Substitutions in a nanobody against an ABM domain-containing protein

The target is an ABM domain-containing protein from Actinomycetes: MSTSQKFVQIVDFETDRIDEMRALAEEGEQGFAGREDAPKRRLVLRDRNRPDHYLVVVEFDSYEAAMRNSESEETGKFAQRMAALCTRPPTFTDCDVVDAAEF

The starting nanobody, numbered sequentially along its chain: EVQLVESGGGVVQPGGSLRLSCAASGFTNNYYTMYWYRQAAGIERELIASIDFFGNADYVDSVKGRFTISRDNSENTMYLQMNSLRAEDTGLYYCARPRGFGLTFENATPETMDYWGQGTLVTVSS

Structure prediction before any mutation:
């Protein structure tokens, strides 16, 4: 597995409507199916120390794929709908993967 | 064709106010952070404020309490309300953004911006 070419976006959000958020995410994934610039992996994490606090790790094949995804109309619509489900404005962090391993 | 266009600059006396606008056009969506920079004559551009898609704003200390950044996502336009203007605020004001969502305020240097406007001149003179 290549470890040096991946790009990750981390989404930090807070919601008391996680089931609706999950349904929204699944809907978005169906709209991106088959696209080269679509996310390749997604982990949804629940913070054990802060109820209703979640982190999402979204993996893309490359920086360019992530940027094309962020520039699509679908992403803009998703971002608006996502924000409506949050109890505070979410934040996003764009990351290059500098190391990865499987054990 | 993507564009950022600033407007609202002018001449004002110390203590006065101006409101700058930055209209964004041609971008596929508005899901990004927007930044204001300023440049005094003979000096490098300095970051003064940012606002993300969700309305989270940051400011450099020298303008806190005097400048307010805001954003109208339906008009794809960012604003900078500048109050209590001082001679040191004189300069060319630029709006800018990187590709993607954006950077933390501390990491948003001029070199990290992918799109720039032409600038609008603010002159504060007595």
């Amino acid at each position: 597995m290549s470890t040096s070419q991946k790009f990750v976006q981390i989404v930090d959000f807070e919601t008391d409507r996680i089931d609706e958020m999950r349904a929204l995410a699944e809907e978005g994934e169906q709209g991106f199916a088959g696209r080269e610039d679509a996310p390749k992996r997604r982990l949804v994490l629940r913070d054990r120390n802060r109820p209703d606090h979640y982190l999402v790790v979204v993996e893309f094949d490359s920086y360019e794929a992530a940027m094309r995804n962020s520039e699509s109309e679908e992403t803009g619509k998703f971002a608006q709908r996502m924000a409506a489900l949050c109890t505070r404005p979410p934040t996003f962090t764009d990351c290059d993967v500098v190391d990865a391993a499987e054990f | 064709e993507v564009q950022l266009v600033e407007s609202g600059g002018g001449v004002v006396q110390p203590g006065g106010s101006l409101r700058l606008s930055c209209a964004a056009s041609g971008f596929t969506n508005n899901y990004y952070t927007m930044y204001w920079y300023r440049q005094a004559a003979g000096i490098e551009r300095e970051l003064i404020a940012s606002i993300d898609f969700f309305g989270n704003a940051d400011y450099v200390d020298s303008v806190k309490g005097r400048f307010t950044i805001s954003r109208d996502n339906s008009e794809n336009t960012m604003y900078l309300q500048m109050n209590s203007l001082r001679a040191e605020d004189t300069g060319l004001y630029y709006c800018a953004r990187p590709r993607g969502f954006g950077l933390t305020f501390e990491n948003a240097t001029p070199e990290t911006m992918d799109y720039w406007g032409q600038g609008t001149l603010v002159t504060v003179s007595s």

All structures and outcomes here come from computation, and none has been measured in an experiment.

The first trial changes the nanobody's phenylalanine 53 to arginine and arginine 99 to serine, and ranks far lower than the start. No reliable complex is predicted. In the start, Phe53 rests on target Gln80, while Arg99 lies against target Met67 and forms salt bridges with Glu64 and Glu71. Serine cannot pair with those charges, but either substitution could be responsible.

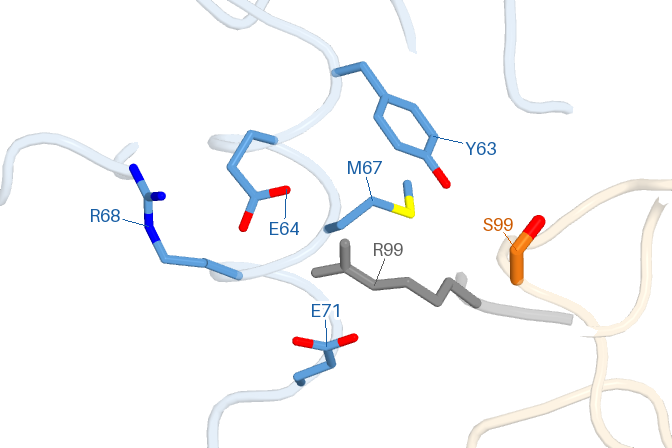
Arginine 99 to serine, overlaid on the earlier pose near target Glu64 and Glu71, with the old side chain gray, the new one orange and target residues blue. Each close-up shows one of several predicted models, with close polar atoms joined by dashes; the description keeps to bonds found in a majority of the models.

Changing tyrosine 31 to arginine also ranks far lower than the parent, meaning the best design so far. Tyr31, in the first binding loop (CDR1), touches target Ala79 and Phe92. The variant cannot be placed with confidence, plausibly because a charged group suits this nonpolar patch poorly.

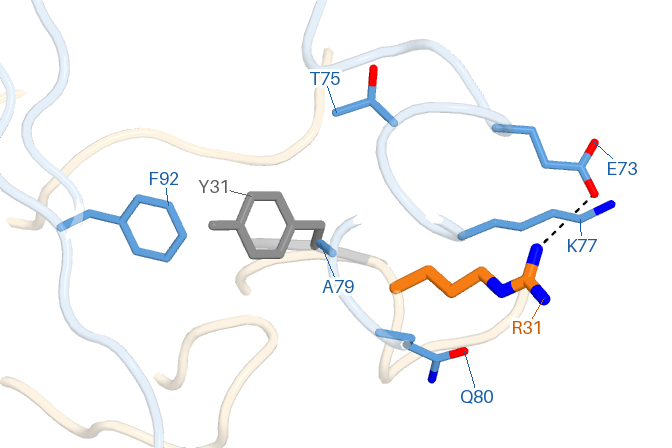
Tyrosine 31 to arginine, near target Ala79, Gln80 and Phe92.

With phenylalanine 54 to tryptophan, in CDR2, the rank is about unchanged, and the parent stays. Both rings lie against target Ala83, Pro89 and Pro90, but tryptophan gives up the contact with Phe92. The site seems to accept a larger ring without rewarding it.

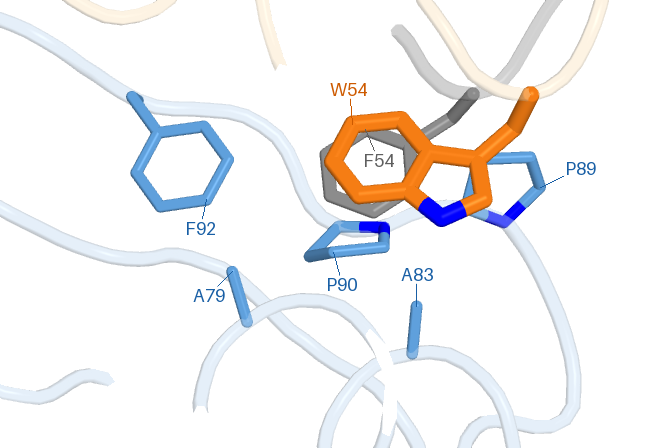
Phenylalanine 54 to tryptophan, beside target Ala83, Pro89, Pro90 and Phe92.

Next, arginine 99 to lysine, in CDR3, ranks far lower. The positive charge remains, yet no dependable pose emerges. Arginine's longer reach and broad guanidinium group may let it span target Glu64 and Glu71 as lysine's single amino group cannot.

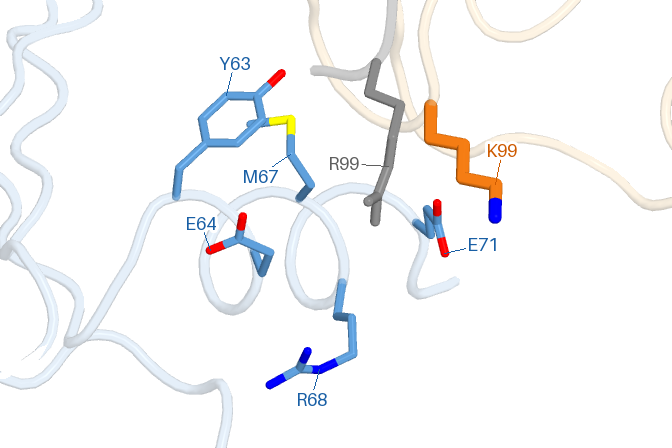
Arginine 99 to lysine, with target Glu64, Met67 and Glu71.

Changing tyrosine 31 to phenylalanine ranks far higher, and this variant becomes the parent. The ring keeps target Ala79 and Phe92 and adds Thr75, while binder Asn56 gains a hydrogen bond to the backbone of target Pro90. Only a hydroxyl has been removed. Burying one without a partner is costly, so the plain ring probably settles more easily between the target's helix and strand.

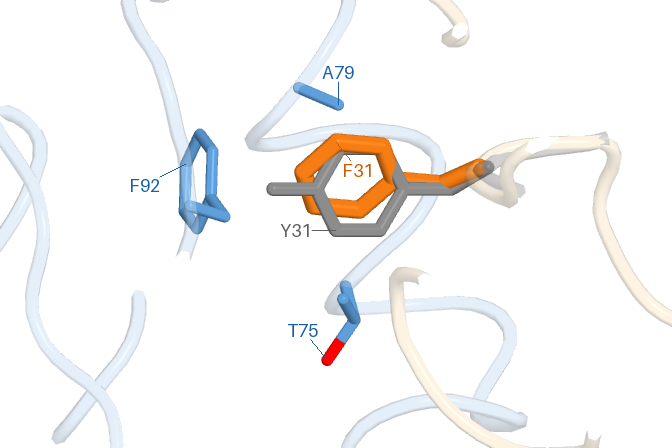
Tyrosine 31 to phenylalanine, among target Thr75, Ala79 and Phe92.

A trial pairing threonine 28 to phenylalanine with phenylalanine 31 to aspartate ranks far lower. In the parent, Thr28 lies along target Glu71, Ser72 and Glu73; the variant has no trustworthy placement. A carboxylate in the largely nonpolar site of Phe31 is a likely cause, though the ring at 28 may contribute.

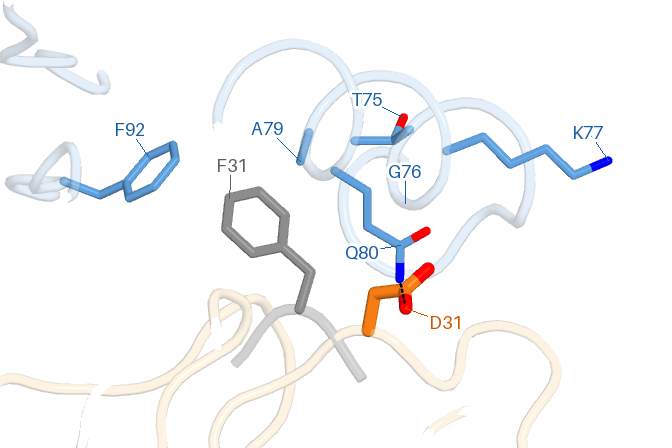
Phenylalanine 31 to aspartate, near target Thr75, Ala79 and Phe92.

The design ranks lower with phenylalanine 31 to isoleucine. Isoleucine touches target Gly76 and Ala79 but misses Thr75 and Phe92. Elsewhere, binder Phe53 loses target Ala79, binder Phe54 loses target Phe92, and the Asn56 hydrogen bond disappears. Hydrophobicity alone appears insufficient, and the flat ring may also help seat CDR2.

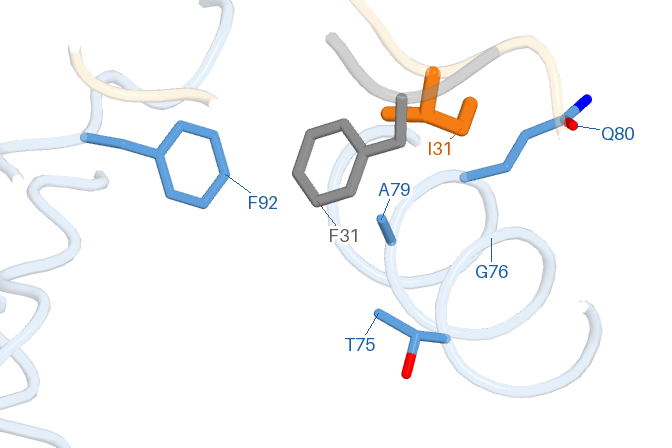
Phenylalanine 31 to isoleucine, with target Thr75, Gly76, Ala79 and Phe92.

Phenylalanine 53 to leucine ranks far lower. Where the ring covered target Ala79 and Gln80, leucine only grazes Gln80. Binder Phe31 also loses target Thr75, and the Asn56 hydrogen bond goes again. Leucine seems too small to cover this stretch of helix.

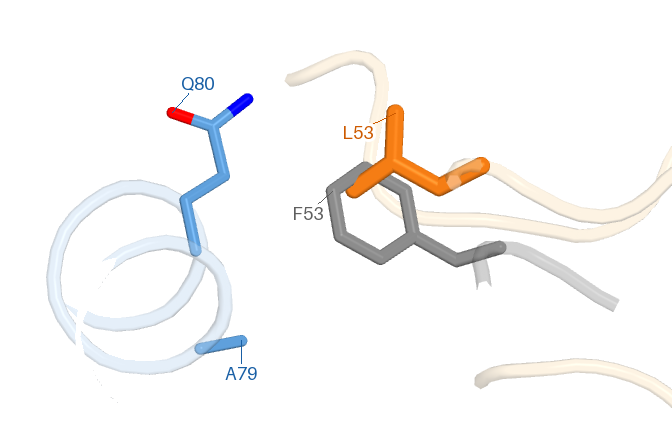
Phenylalanine 53 to leucine, beside target Ala79 and Gln80.

Tyrosine 32 to histidine, in CDR1, ranks higher and is carried forward. Tyr32 had no consistent contact, and histidine only brushes target Ser70 and Glu71, so its own contacts explain little. Around it, binder Thr28 trades packing against target Glu71 for a hydrogen bond to its backbone, and binder Arg99 now leans on that glutamate. Binder Phe31 exchanges target Thr75 for Gln80, and binder Phe53 leaves target Ala79. The smaller ring may act indirectly, by letting its neighbours resettle.

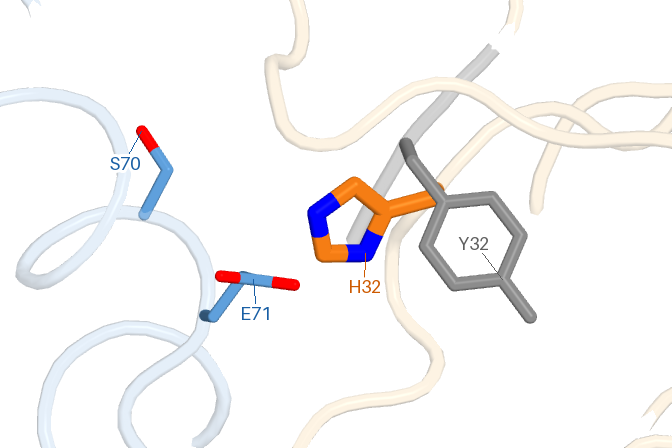
Tyrosine 32 to histidine, near target Ser70 and Glu71.

In CDR3, phenylalanine 101 to leucine ranks lower than this new parent. The ring reached target Ser70, Thr75 and Phe92, of which leucine keeps only Phe92. Its backbone gains a hydrogen bond to target Asp94, apparently too little to replace the contact with the helical residues.

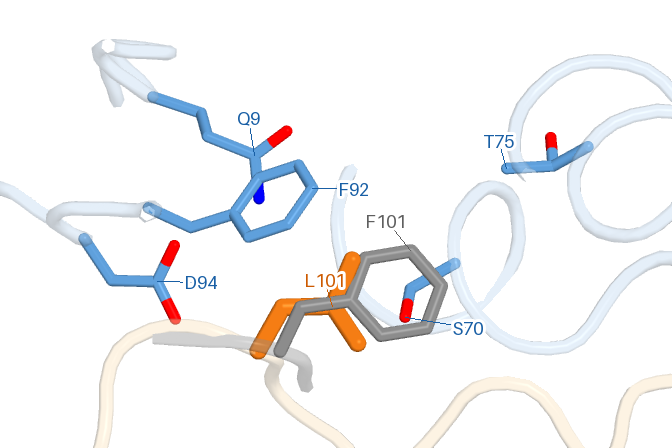
Phenylalanine 101 to leucine, with target Ser70, Thr75, Phe92 and Asp94.

Changing phenylalanine 53 to methionine gives a design that ranks far lower. Methionine has no lasting contact with target Gln80 or any other target residue. Binder Arg99 and Tyr115 stop packing against target Glu71, although binder Phe101 picks up target Gln9. Taken with leucine, this suggests that position 53 needs a broad, rigid face.

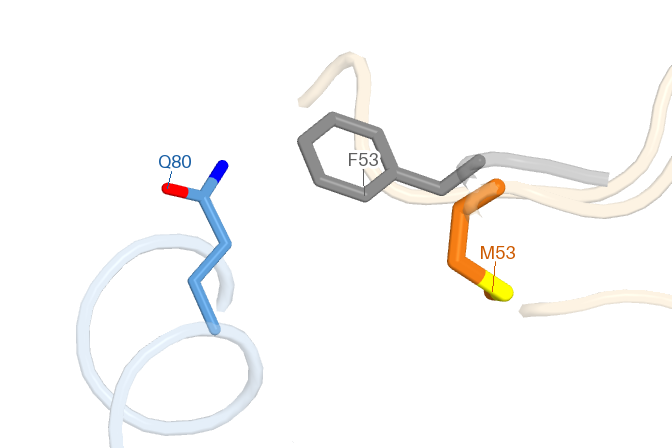
Phenylalanine 53 to methionine, beside target Gln80.

Together, threonine 28 to lysine and phenylalanine 101 to tyrosine rank higher, and both pass into the parent. Lys28 loses the hydrogen bond to the target Glu71 backbone but stays against Glu73, where its charge may be welcome, though no salt bridge is seen. Tyr101 keeps the old ring's contacts and adds a hydrogen bond to the backbone of target Ser70. Here a hydroxyl seems to find the partner it lacked at position 31, but the gain cannot be assigned to either substitution alone.

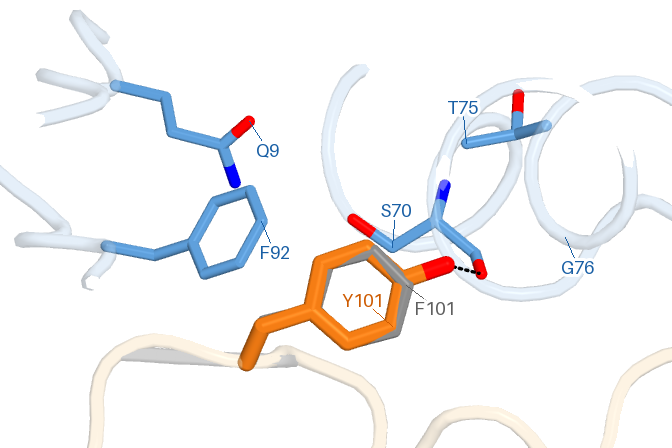
Phenylalanine 101 to tyrosine, among target Ser70, Thr75 and Phe92.

Combining arginine 99 to lysine with tyrosine 101 to methionine ranks far lower. Lys99 still touches target Met67 and Glu71, and its backbone hydrogen bonds to Ser70, but the salt bridges are gone. Met101 retains only target Phe92, and binder Gly102 loses its backbone hydrogen bond to target Asp94. Both substitutions probably carry a cost.

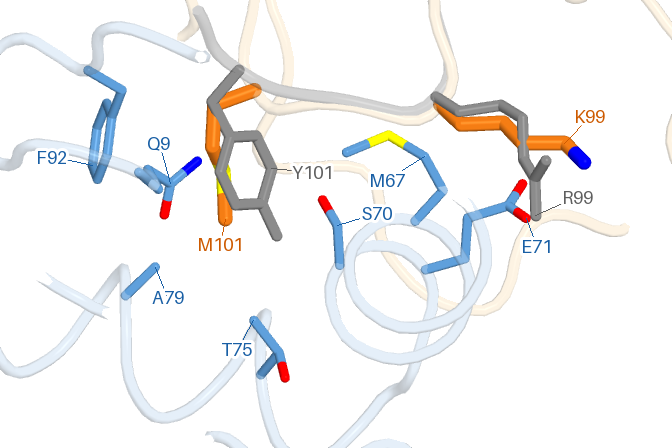
Arginine 99 to lysine and tyrosine 101 to methionine, with target Met67, Ser70, Glu71 and Phe92.

Back in CDR1, asparagine 29 to serine ranks far lower. Asn29 hydrogen bonds to the backbone of target Ser70 and Ser72 and sits against Glu71 and Gly76. With serine, the position of the nanobody becomes uncertain. A short hydroxyl side chain presumably cannot bridge the backbone groups that the amide reaches.

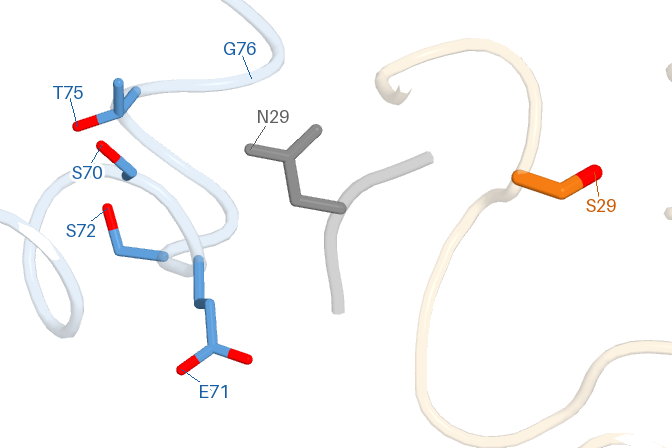
Asparagine 29 to serine, overlaid on the earlier pose near target Ser70, Glu71, Ser72 and Gly76.

A variant with tyrosine 101 to leucine and threonine 112 to serine ranks lower. Leu101 keeps target Phe92 but loses Ser70 and Thr75, while binder His32 and the Arg99 backbone take up hydrogen bonds to target Ser70. Binder position 112 has no regular contact before or after, so the missing ring is the likelier cause, as the earlier leucine at 101 also suggests.

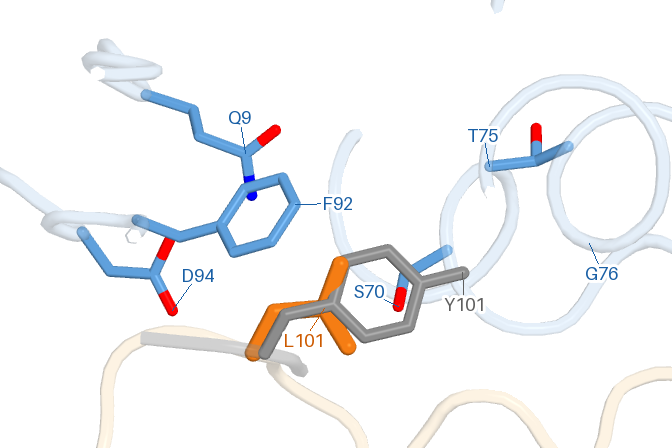
Tyrosine 101 to leucine, near target Ser70, Thr75 and Phe92.

Arginine 99 to glycine ranks lower. The salt bridges vanish, leaving only glancing contact with target Met67, Ser70 and Glu71. Binder Asn29 loses target Glu71 and binder Gly102 its bond to target Asp94, while binder Asn30 gains a hydrogen bond to target Gln80. The contacts do not explain why this drop is milder than that for lysine alone, though the parents differ and this one may be more tolerant.

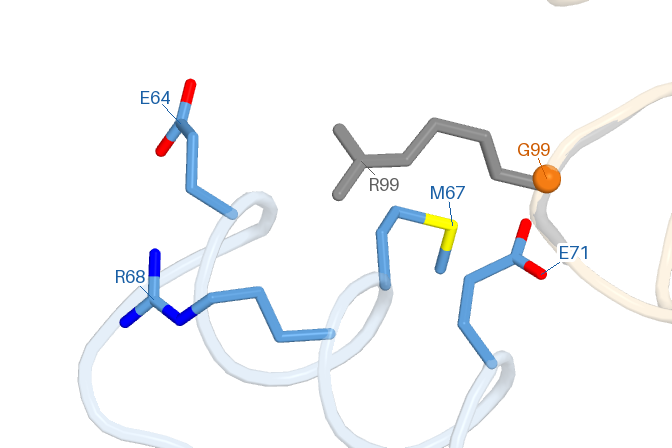
Arginine 99 to glycine, with target Glu64, Met67 and Glu71.

The best design overall carries threonine 28 to lysine, tyrosine 31 to phenylalanine, tyrosine 32 to histidine and phenylalanine 101 to tyrosine. It ranks far higher than the start, and its interface is predicted with confidence.

Its sequence is: EVQLVESGGGVVQPGGSLRLSCAASGFKNNFHTMYWYRQAAGIERELIASIDFFGNADYVDSVKGRFTISRDNSENTMYLQMNSLRAEDTGLYYCARPRGYGLTFENATPETMDYWGQGTLVTVSS

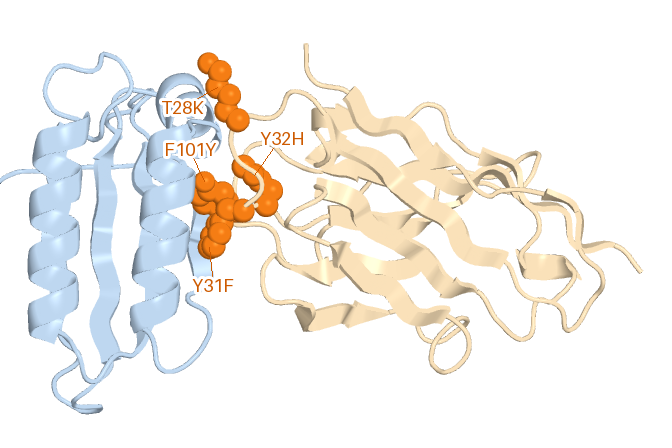
The whole final complex, with the target pale blue, the binder pale orange and the side chains that differ from the start as orange spheres.

Against this target, the predictions favor aromatic rings backed by specific polar contacts. They prefer phenylalanine at binder position 31, against target Ala79 and Phe92, and at 53, against target Gln80. Position 54 takes phenylalanine or tryptophan beside the target's Pro89 and Pro90, and 101 wants a ring spanning target Ser70, Thr75 and Phe92. The polar anchors are binder Asn29, on the target backbone, and Arg99, between target Glu64 and Glu71. Binder His32 is favored too, as are Lys28 and Tyr101 as a pair.

The predictions disfavor charge or an unpartnered hydroxyl at 31, nonaromatic side chains at 31, 53 and 101, shortening Asn29 to serine, and replacing Arg99, even with lysine.